# A nanobody against a Rap1a/Tai family immunity protein

The site on this immunity protein from Mesorhizobium sp. AR07 posed a problem of mixed chemistry. Its helices presented hydrophobic side chains beside polar and acidic ones, while a neighbouring loop offered leucines and backbone groups. A binder had to cover the nonpolar surface without depriving polar atoms of hydrogen-bond partners.

Target sequence: MKRNLIGPAALLMSALFAHQANAADAIENVQSLLGACKAGYGTFGNGYCLGYVGGFADAMVDNELAAKQAGLGRLGVICVSDPSPTYGAYVQAFVNWAQAHPANWQESKSNGVLEGLSQTWPCP

Starting nanobody: QVQLVESGGGLVQAGGSLRLSCAASGFTFRLFYMAWYRQAPGKEREWVAAISYNGGKTKYADSVKGRFTISRDNAKNTVYLQMNSLKPEDTAVYYCYVGGTSGYWGQGTQVTVSA

Modelled complex:
């Protein structure tokens, strides 16, 4: 006779684990990224935000710098001055934009970062 | 991984036209400026045209200005080079390029313009 191993504690652990895994993996839109960016230092969310937004900005600055150095003019998404903004400034630009645009919270996180950074550091 | 695949090259008589395409994958295409370069036999690779991330700005080498048009379709992740009034001097392998510190190149497509 097989033993039934399913109990109330097992169901609670499964639900909590699934909920936490979904929340951690579901930083997909502007709203969830905004929440991550506002989390305290040392949290997974805050680290994710800094890495995502900072990495996005680094790639865009690198692409724009390559165009400028090749003598092609200002062809990139963002145009920053020297010295470049800090990661904190990039994050704050996204946060400011997201807080001002609740109608866009369901949009992809990459679109929100693009809008926040490009409106803060537009190219002429 | 980044992939750039050119197509549309071939043999054409002087005065003719060709349209090159570059299908891009493995990166968020709409965020990057794109360019076309070319390399004739025995020559160094030279810049031909560039287009901003959203298509709002274009630049051309003097040797092709007025004859070539670069465009992009961000919904299809594709950049184009329309080449009109082709000359034998335009004979080269044409490369699609996405800019950056390291940059990425396509495999190239041969364009041959006969006299």
């Amino acid at each position: 006779m097989k033993r039934n191993l399913i109990g109330p504690a097992a169901l609670l652990m499964s639900a909590l684990f699934a909920h936490q895994a979904n929340a951690a993996d579901a930083i997909e839109n502007v709203q969830s990224l905004l929440g991550a960016c506002k989390a305290g230092y040392g949290t997974f969310g805050n680290g994710y935000c800094l890495g995502y937004v900072g990495g996005f900005a680094d790639a865009m600055v690198d692409n724009e710098l390559a165009a400028k150095q090749a003598g092609l003019g200002r062809l990139g998404v963002i145009c920053v001055s020297d010295p470049s903004p800090t990661y904190g400034a990039y994050v704050q630009a996204f946060v400011n934009w997201a807080q001002a645009h609740p109608a866009n919270w369901q949009e992809s996180k990459s679109n929100g970062v693009l809008e926040g950074l490009s409106q803060t550091w537009p190219c002429p | 991984q980044v992939q750039l695949v050119e197509s549309g090259g071939g043999l054409v008589q002087a005065g003719g036209s060709l349209r090159l395409s570059c299908a891009a994958s493995g990166f968020t295409f709409r965020l990057f400026y794109m360019a076309w370069y070319r390399q004739a036999p025995g020559k160094e690779r030279e810049w031909v045209a560039a287009i901003s991330y959203n298509g709002g700005k274009t630049k051309y080498a003097d040797s092709v200005k007025g004859r070539f048009t670069i465009s992009r379709d961000n919904a299809k992740n594709t950049v184009y080079l329309q080449m009109n009034s082709l000359k034998p001097e335009d004979t080269a392998v044409y490369y699609c390029y996405v800019g950056g510190t390291s940059g990425y190149w396509g495999q190239g497509t041969q364009v041959t313009v006969s006299a």

Every structure and change in binding described here was computed, not measured in the lab. Residues are numbered sequentially along each chain, without an antibody numbering scheme.

At the start, the binder's CDR1 lay against the target's helical surface around F56, M60 and N63. CDR2 followed the target loop from R74 to V77, and CDR3 reached target D62 and N63. Each step mutated the current lead, initially this design, and was compared with it.

## The polar edges of the site

Step 1, T101H in CDR3, left predicted binding about the same. The threonine had hydrogen-bonded to target D62 through both backbone and side chain, whereas histidine only grazed it. Those bonds therefore seemed dispensable, and the starting design remained the lead.

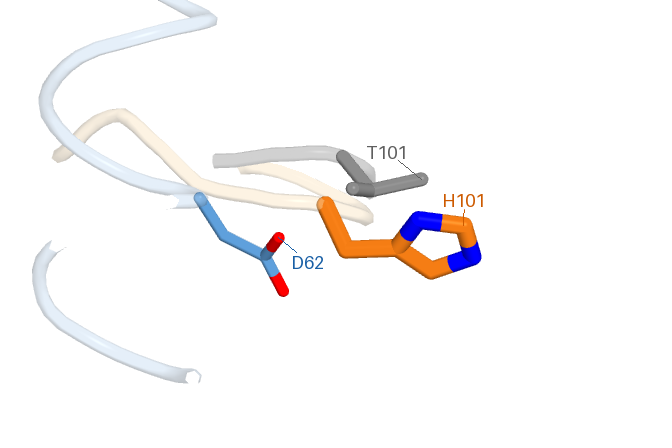
T101H beside target D62, with the old side chain gray, the new one orange and target residues blue. Each close-up shows one of several predicted models, with close polar atoms joined by dashes; the text follows the consensus of the predictions, so the two can differ.

Step 2, R30K+T101K, gave a predicted gain and became the current lead. In CDR1, arginine had only brushed target S110, N111 and L114, but lysine hydrogen-bonded to S108 and S110, whose hydroxyls suit its ammonium group. K101 gave up the bonds to target D62. Binder T28 also gained contact with target F56, and binder F32 with target A59. The new bonds suggested a role for K30, although the pair could not be separated here.

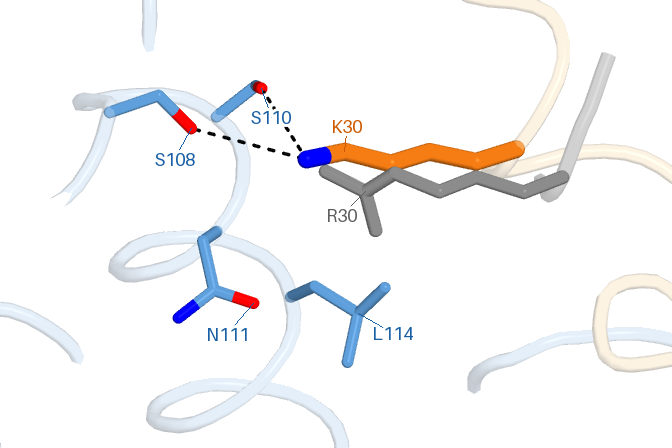
R30K near target S108, S110, N111 and L114.

Step 3, K30S+K101T, brought a large predicted loss. Threonine restored the bonds to target D62, but the short serine lost its hold on target S108 and S110, and binder T28 left target F56. Recovering the D62 bonds apparently could not compensate.

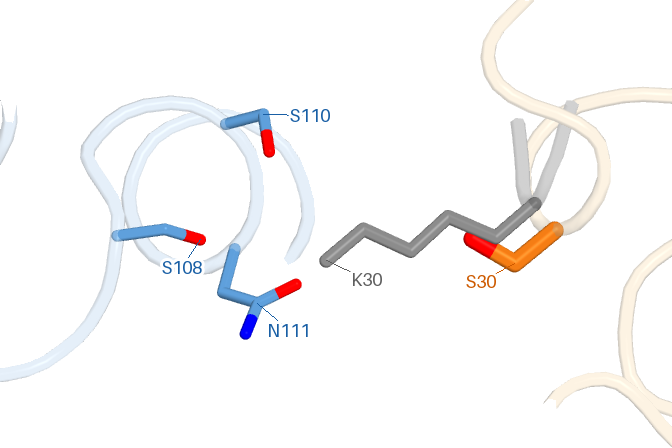
K30S near target S108, S110 and N111.

## The helical face and the L75 loop

In step 4, Y33L+G99K produced a large predicted loss. Y33 in CDR1 had spanned target N63, A66, A67, L72 and L75, and both it and G99 in CDR3 had made backbone hydrogen bonds to N63. The variant could not be placed reliably. Either the missing ring or crowding by lysine might have been responsible.

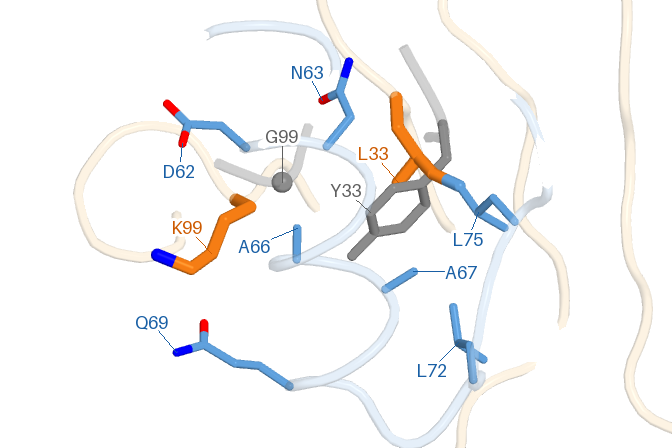
Y33L+G99K among target D62, N63, A66, A67, L72 and L75.

Step 5, F32L+S52D, also led to a large predicted loss. F32 in CDR1 had rested against target A59 and N63, and S52 in CDR2 against target L75. The pair removed an aromatic ring and introduced a charge, but without a dependable complex their effects could not be told apart.

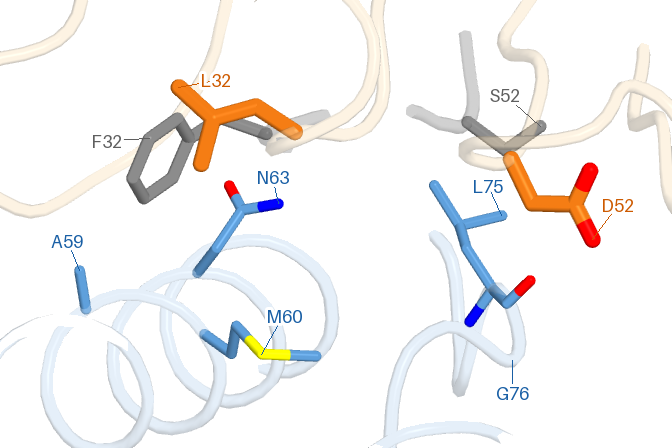
F32L+S52D near target A59, M60, N63, L75 and G76.

S52T, in step 6, caused a large predicted loss by itself, leaving the binding mode uncertain. Threonine keeps the hydroxyl and adds just a methyl group, so the space beside target L75 may have been too tight for branching.

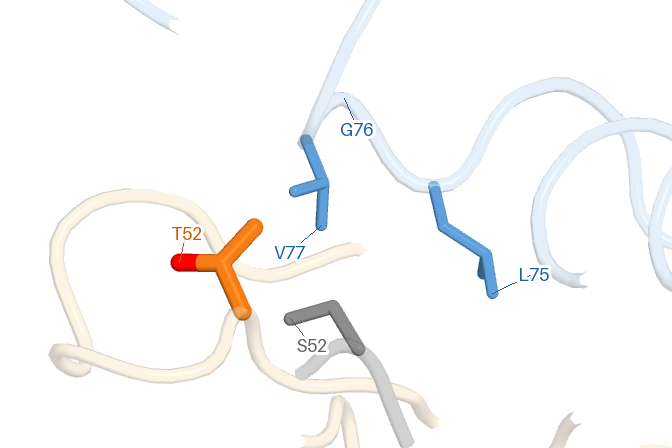
S52T beside target L75, G76 and V77.

Step 7 tested Y53R in CDR2, and the predicted loss was large. Tyrosine had covered target G76, V77 and L114 while its backbone hydrogen-bonded to that of L75. No reliable arrangement emerged for arginine, whose flexible, charged side chain was probably a poor substitute on this nonpolar patch.

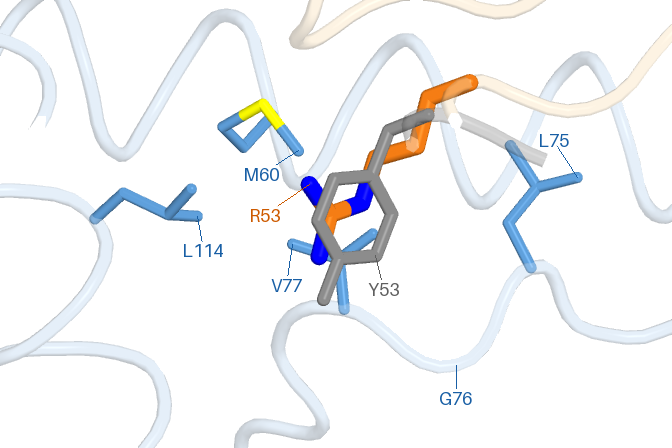
Y53R near target M60, L75, G76, V77 and L114.

Step 8, L31V+S52F, resulted in a large predicted loss with no trustworthy pose. L31 in CDR1 had touched the hydrophobic cluster of target F56, M60 and L114. Valine might have fallen short of it, or phenylalanine might have crowded target L75 where serine had fitted.

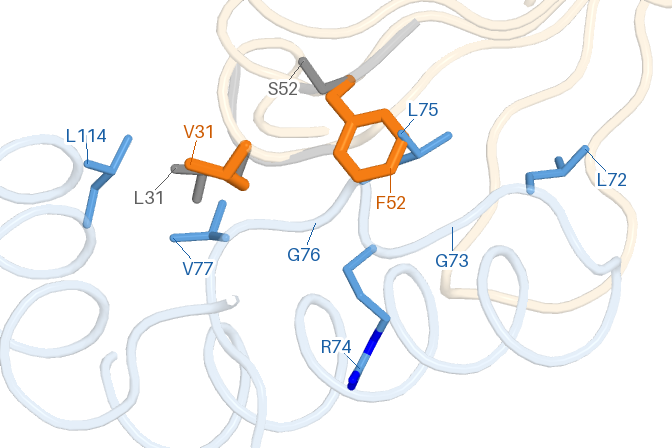
L31V+S52F laid onto the earlier design's pose, near target L72, L75, V77 and L114.

With Y53W in step 9, predicted binding was essentially unchanged. Tryptophan retained the tyrosine's contacts and added a hydrogen bond to the backbone of target G76. However, binder T28 lost target F56 and binder K30 lost target S110, perhaps cancelling any benefit. The lead kept its tyrosine.

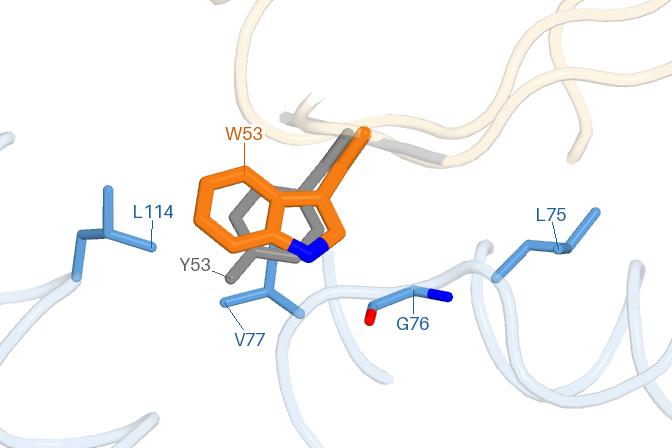
Y53W against target L75, G76, V77 and L114.

Step 10 tried S52D alone and gave a large predicted loss, again without a credible complex. A carboxylate would plausibly be costly to bury where serine had met target L75. This mutation was enough to account for step 5, leaving the effect of F32L unknown.

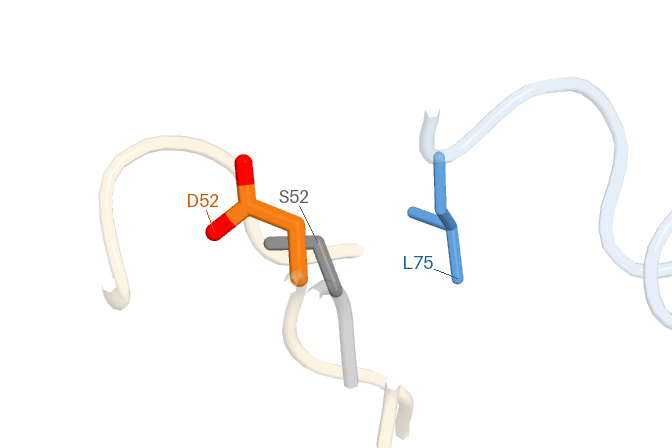
S52D beside target L75.

Step 11, L31I, yielded a predicted gain and was carried forward as the current lead. Isoleucine kept the leucine's contacts with target F56 and M60 but exchanged L114 for V77. Since the two side chains are hydrophobic isomers, a better match of shape was the likely reason.

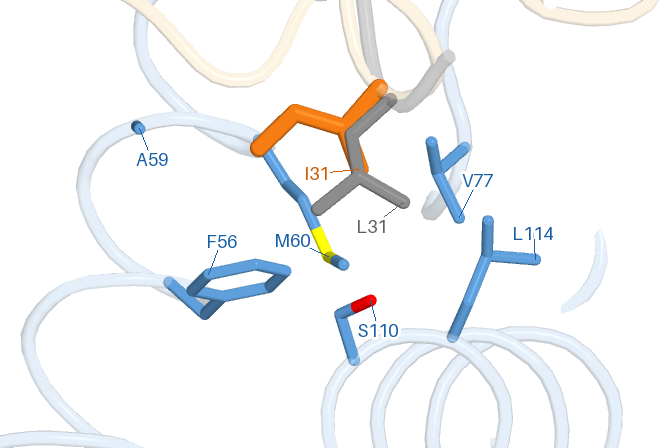
L31I among target F56, A59, M60, V77, S110 and L114.

## CDR3 and CDR2 around target N63 and L75

Step 12, G100F in CDR3, gave a predicted loss. Glycine had sat at the fringe of target D62, N63 and A66, and phenylalanine merely skimmed A59, D62 and N63. The ring found no firm contact, and the loop may have needed glycine's conformational freedom.

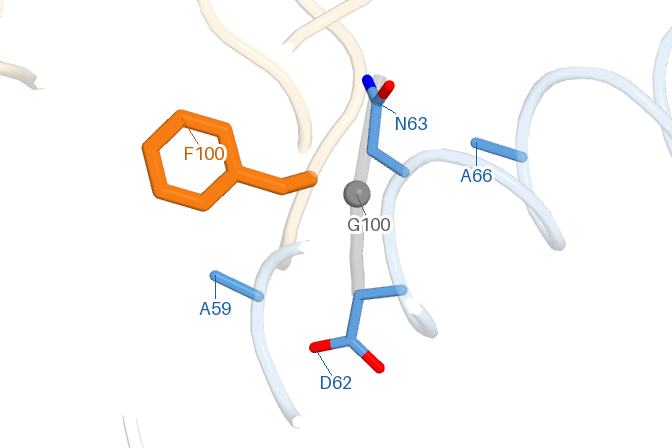
G100F near target A59, D62, N63 and A66.

A large predicted loss followed S52I+G100Y in step 13. Small residues beside target L75 and D62 both became bulky, and the complex could no longer be modelled with confidence. Enlarging either position had been unfavorable before, so both could have contributed.

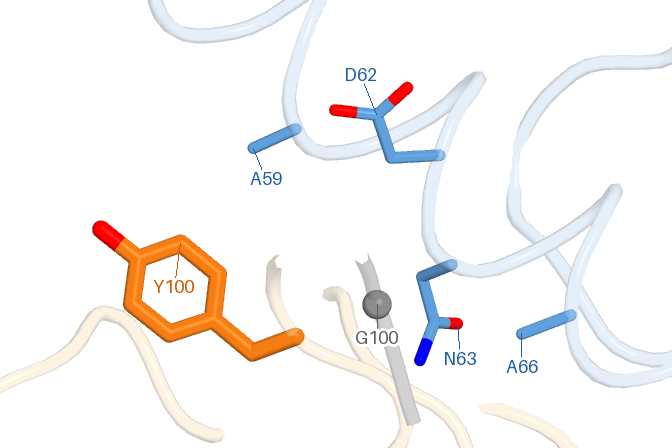
G100Y in the variant laid onto the earlier design's pose, near target A59, D62, N63 and A66.

For step 14, Y53F+V98Q, the outcome was a large predicted loss. Phenylalanine kept the backbone bond to target L75 and contact with G76 and V77, but lost L114. In CDR3, valine had only brushed target N63, and glutamine made no lasting contact. Binder Y33 loosened against target N63 and binder K57 against target L75, while binder A50 gained target L72. These modest changes did not clearly explain the size of the loss or identify the mutation responsible.

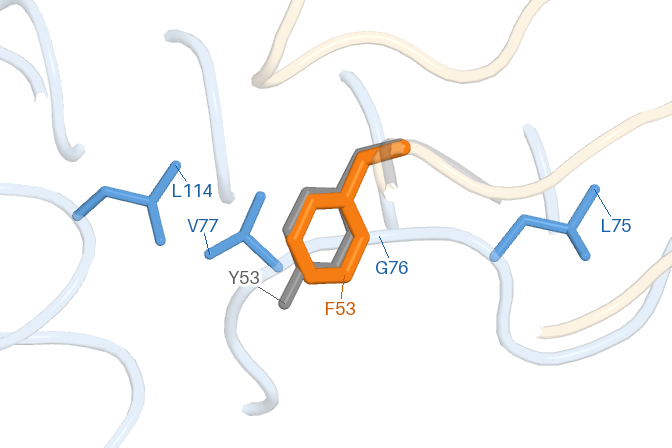
Y53F against target L75, G76, V77 and L114.

Step 15 combined S52G+G100F, for a large predicted loss. Glycine gave up most of the serine's contact with target L75, and F100 only grazed target D62. Because G100F alone had cost less, position 52 seemed to suffer from shrinking as well as from growing.

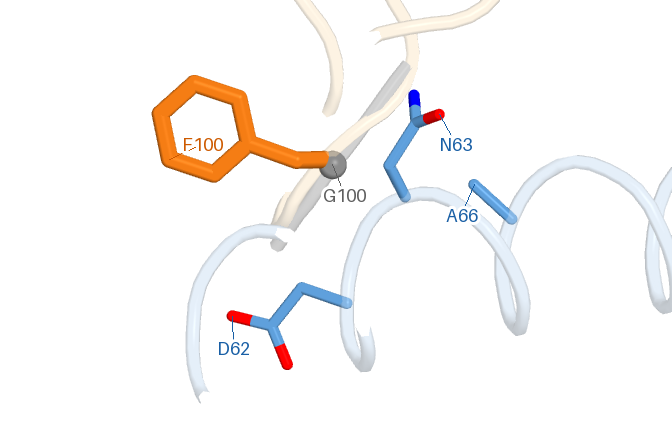
G100F near target D62, N63 and A66.

## CDR1 and CDR3 along the target helices

Y33H in step 16 caused a large predicted loss. Histidine kept most of the tyrosine's contacts and added a hydrogen bond to the backbone of target L75, but lost A66, and the binder shifted. Binder A50 and K57 gained target L72, while binder T28 and K30 lost target F56 and S110, respectively. The smaller, more polar ring seemed unable to hold the original alignment.

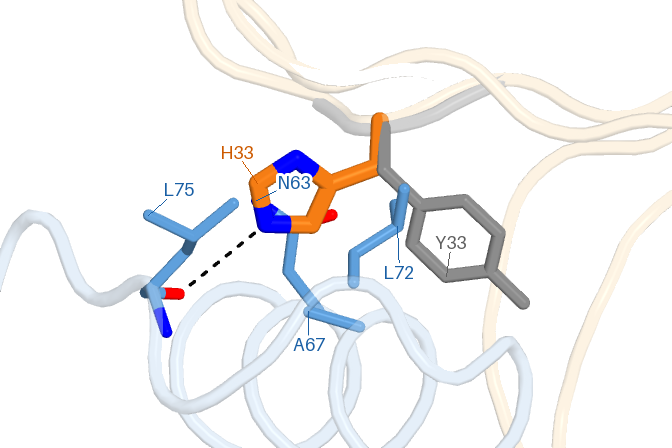
Y33H with the old binder laid onto the new pose, near target N63, A67, L72 and L75.

Step 17, G100R, ended in a predicted loss. Despite the acidic target D62 nearby, arginine formed no salt bridge and touched D62 and A66 only lightly, as glycine had. As with phenylalanine, the added side chain apparently offered nothing to offset replacing glycine.

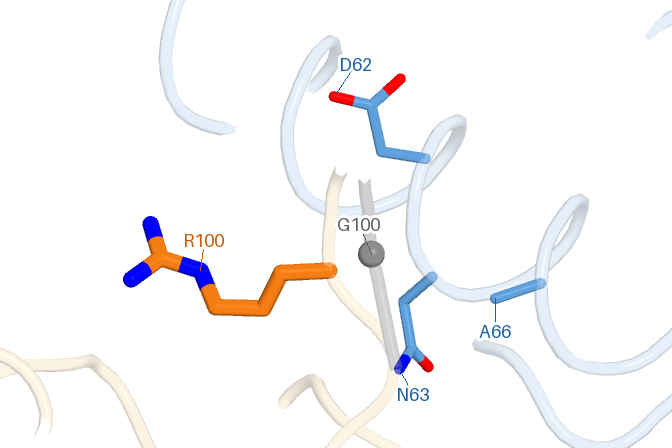
G100R near target D62, N63 and A66.

In step 18, K30S alone gave a predicted loss. In the current lead, lysine hydrogen-bonded to target S110 and N111 and lay against S110 and L114. Serine retained only a faint contact with L114, which supported the idea that this position needed reach as well as polarity.

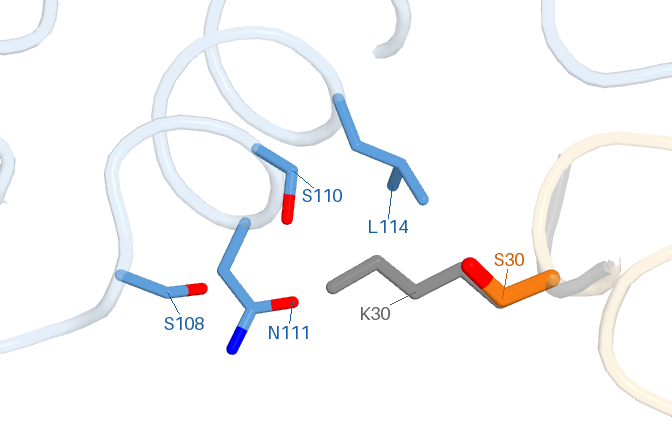
K30S near target S108, S110, N111 and L114.

Step 19, Y33A, produced a large predicted loss, and the binder's placement became uncertain. Alanine removed the ring that had linked target N63, A66 and A67 to L72 and L75. Together with the histidine result, this suggested that the full tyrosine side chain helped seat the binder.

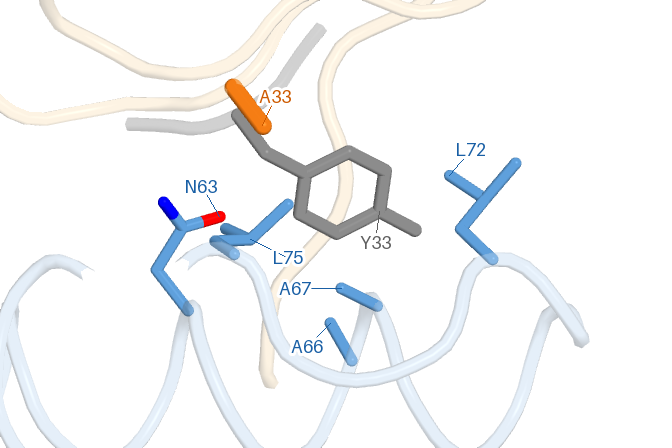
Y33A near target N63, A66, A67, L72 and L75.

## What this target wants from a binder

The best design was the lead from step 11, carrying R30K+L31I+T101K. It showed a large predicted gain over the start and a confidently modelled interface.

Final nanobody: QVQLVESGGGLVQAGGSLRLSCAASGFTFKIFYMAWYRQAPGKEREWVAAISYNGGKTKYADSVKGRFTISRDNAKNTVYLQMNSLKPEDTAVYYCYVGGKSGYWGQGTQVTVSA

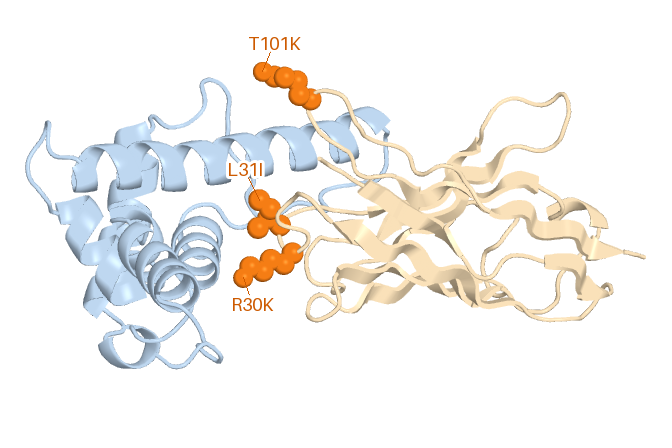
The whole final complex, with the target pale blue, the binder pale orange and side chains that differ from the start as orange spheres.

The predictions favor a CDR1 with lysine at 30 reaching target S110 and N111, isoleucine at 31 fitting target F56, M60 and V77, and tyrosine at 33 bridging the target's helix and L75 loop. In CDR2, they favor serine at 52 beside target L75 and a large aromatic, tyrosine or tryptophan, at 53 over target G76 and V77. Binder F32, W47, K57, K59 and G99 also lined the interface, but none was tested alone.

In CDR3, the predictions favor glycine at 100, while hydrogen bonds from position 101 to target D62 appeared optional. They argue against shortening K30 to serine, shrinking Y33, branching or charging position 52, placing arginine at 53 and adding bulk at 100. An extra hydrogen bond brought no predicted gain when contacts elsewhere were lost with it.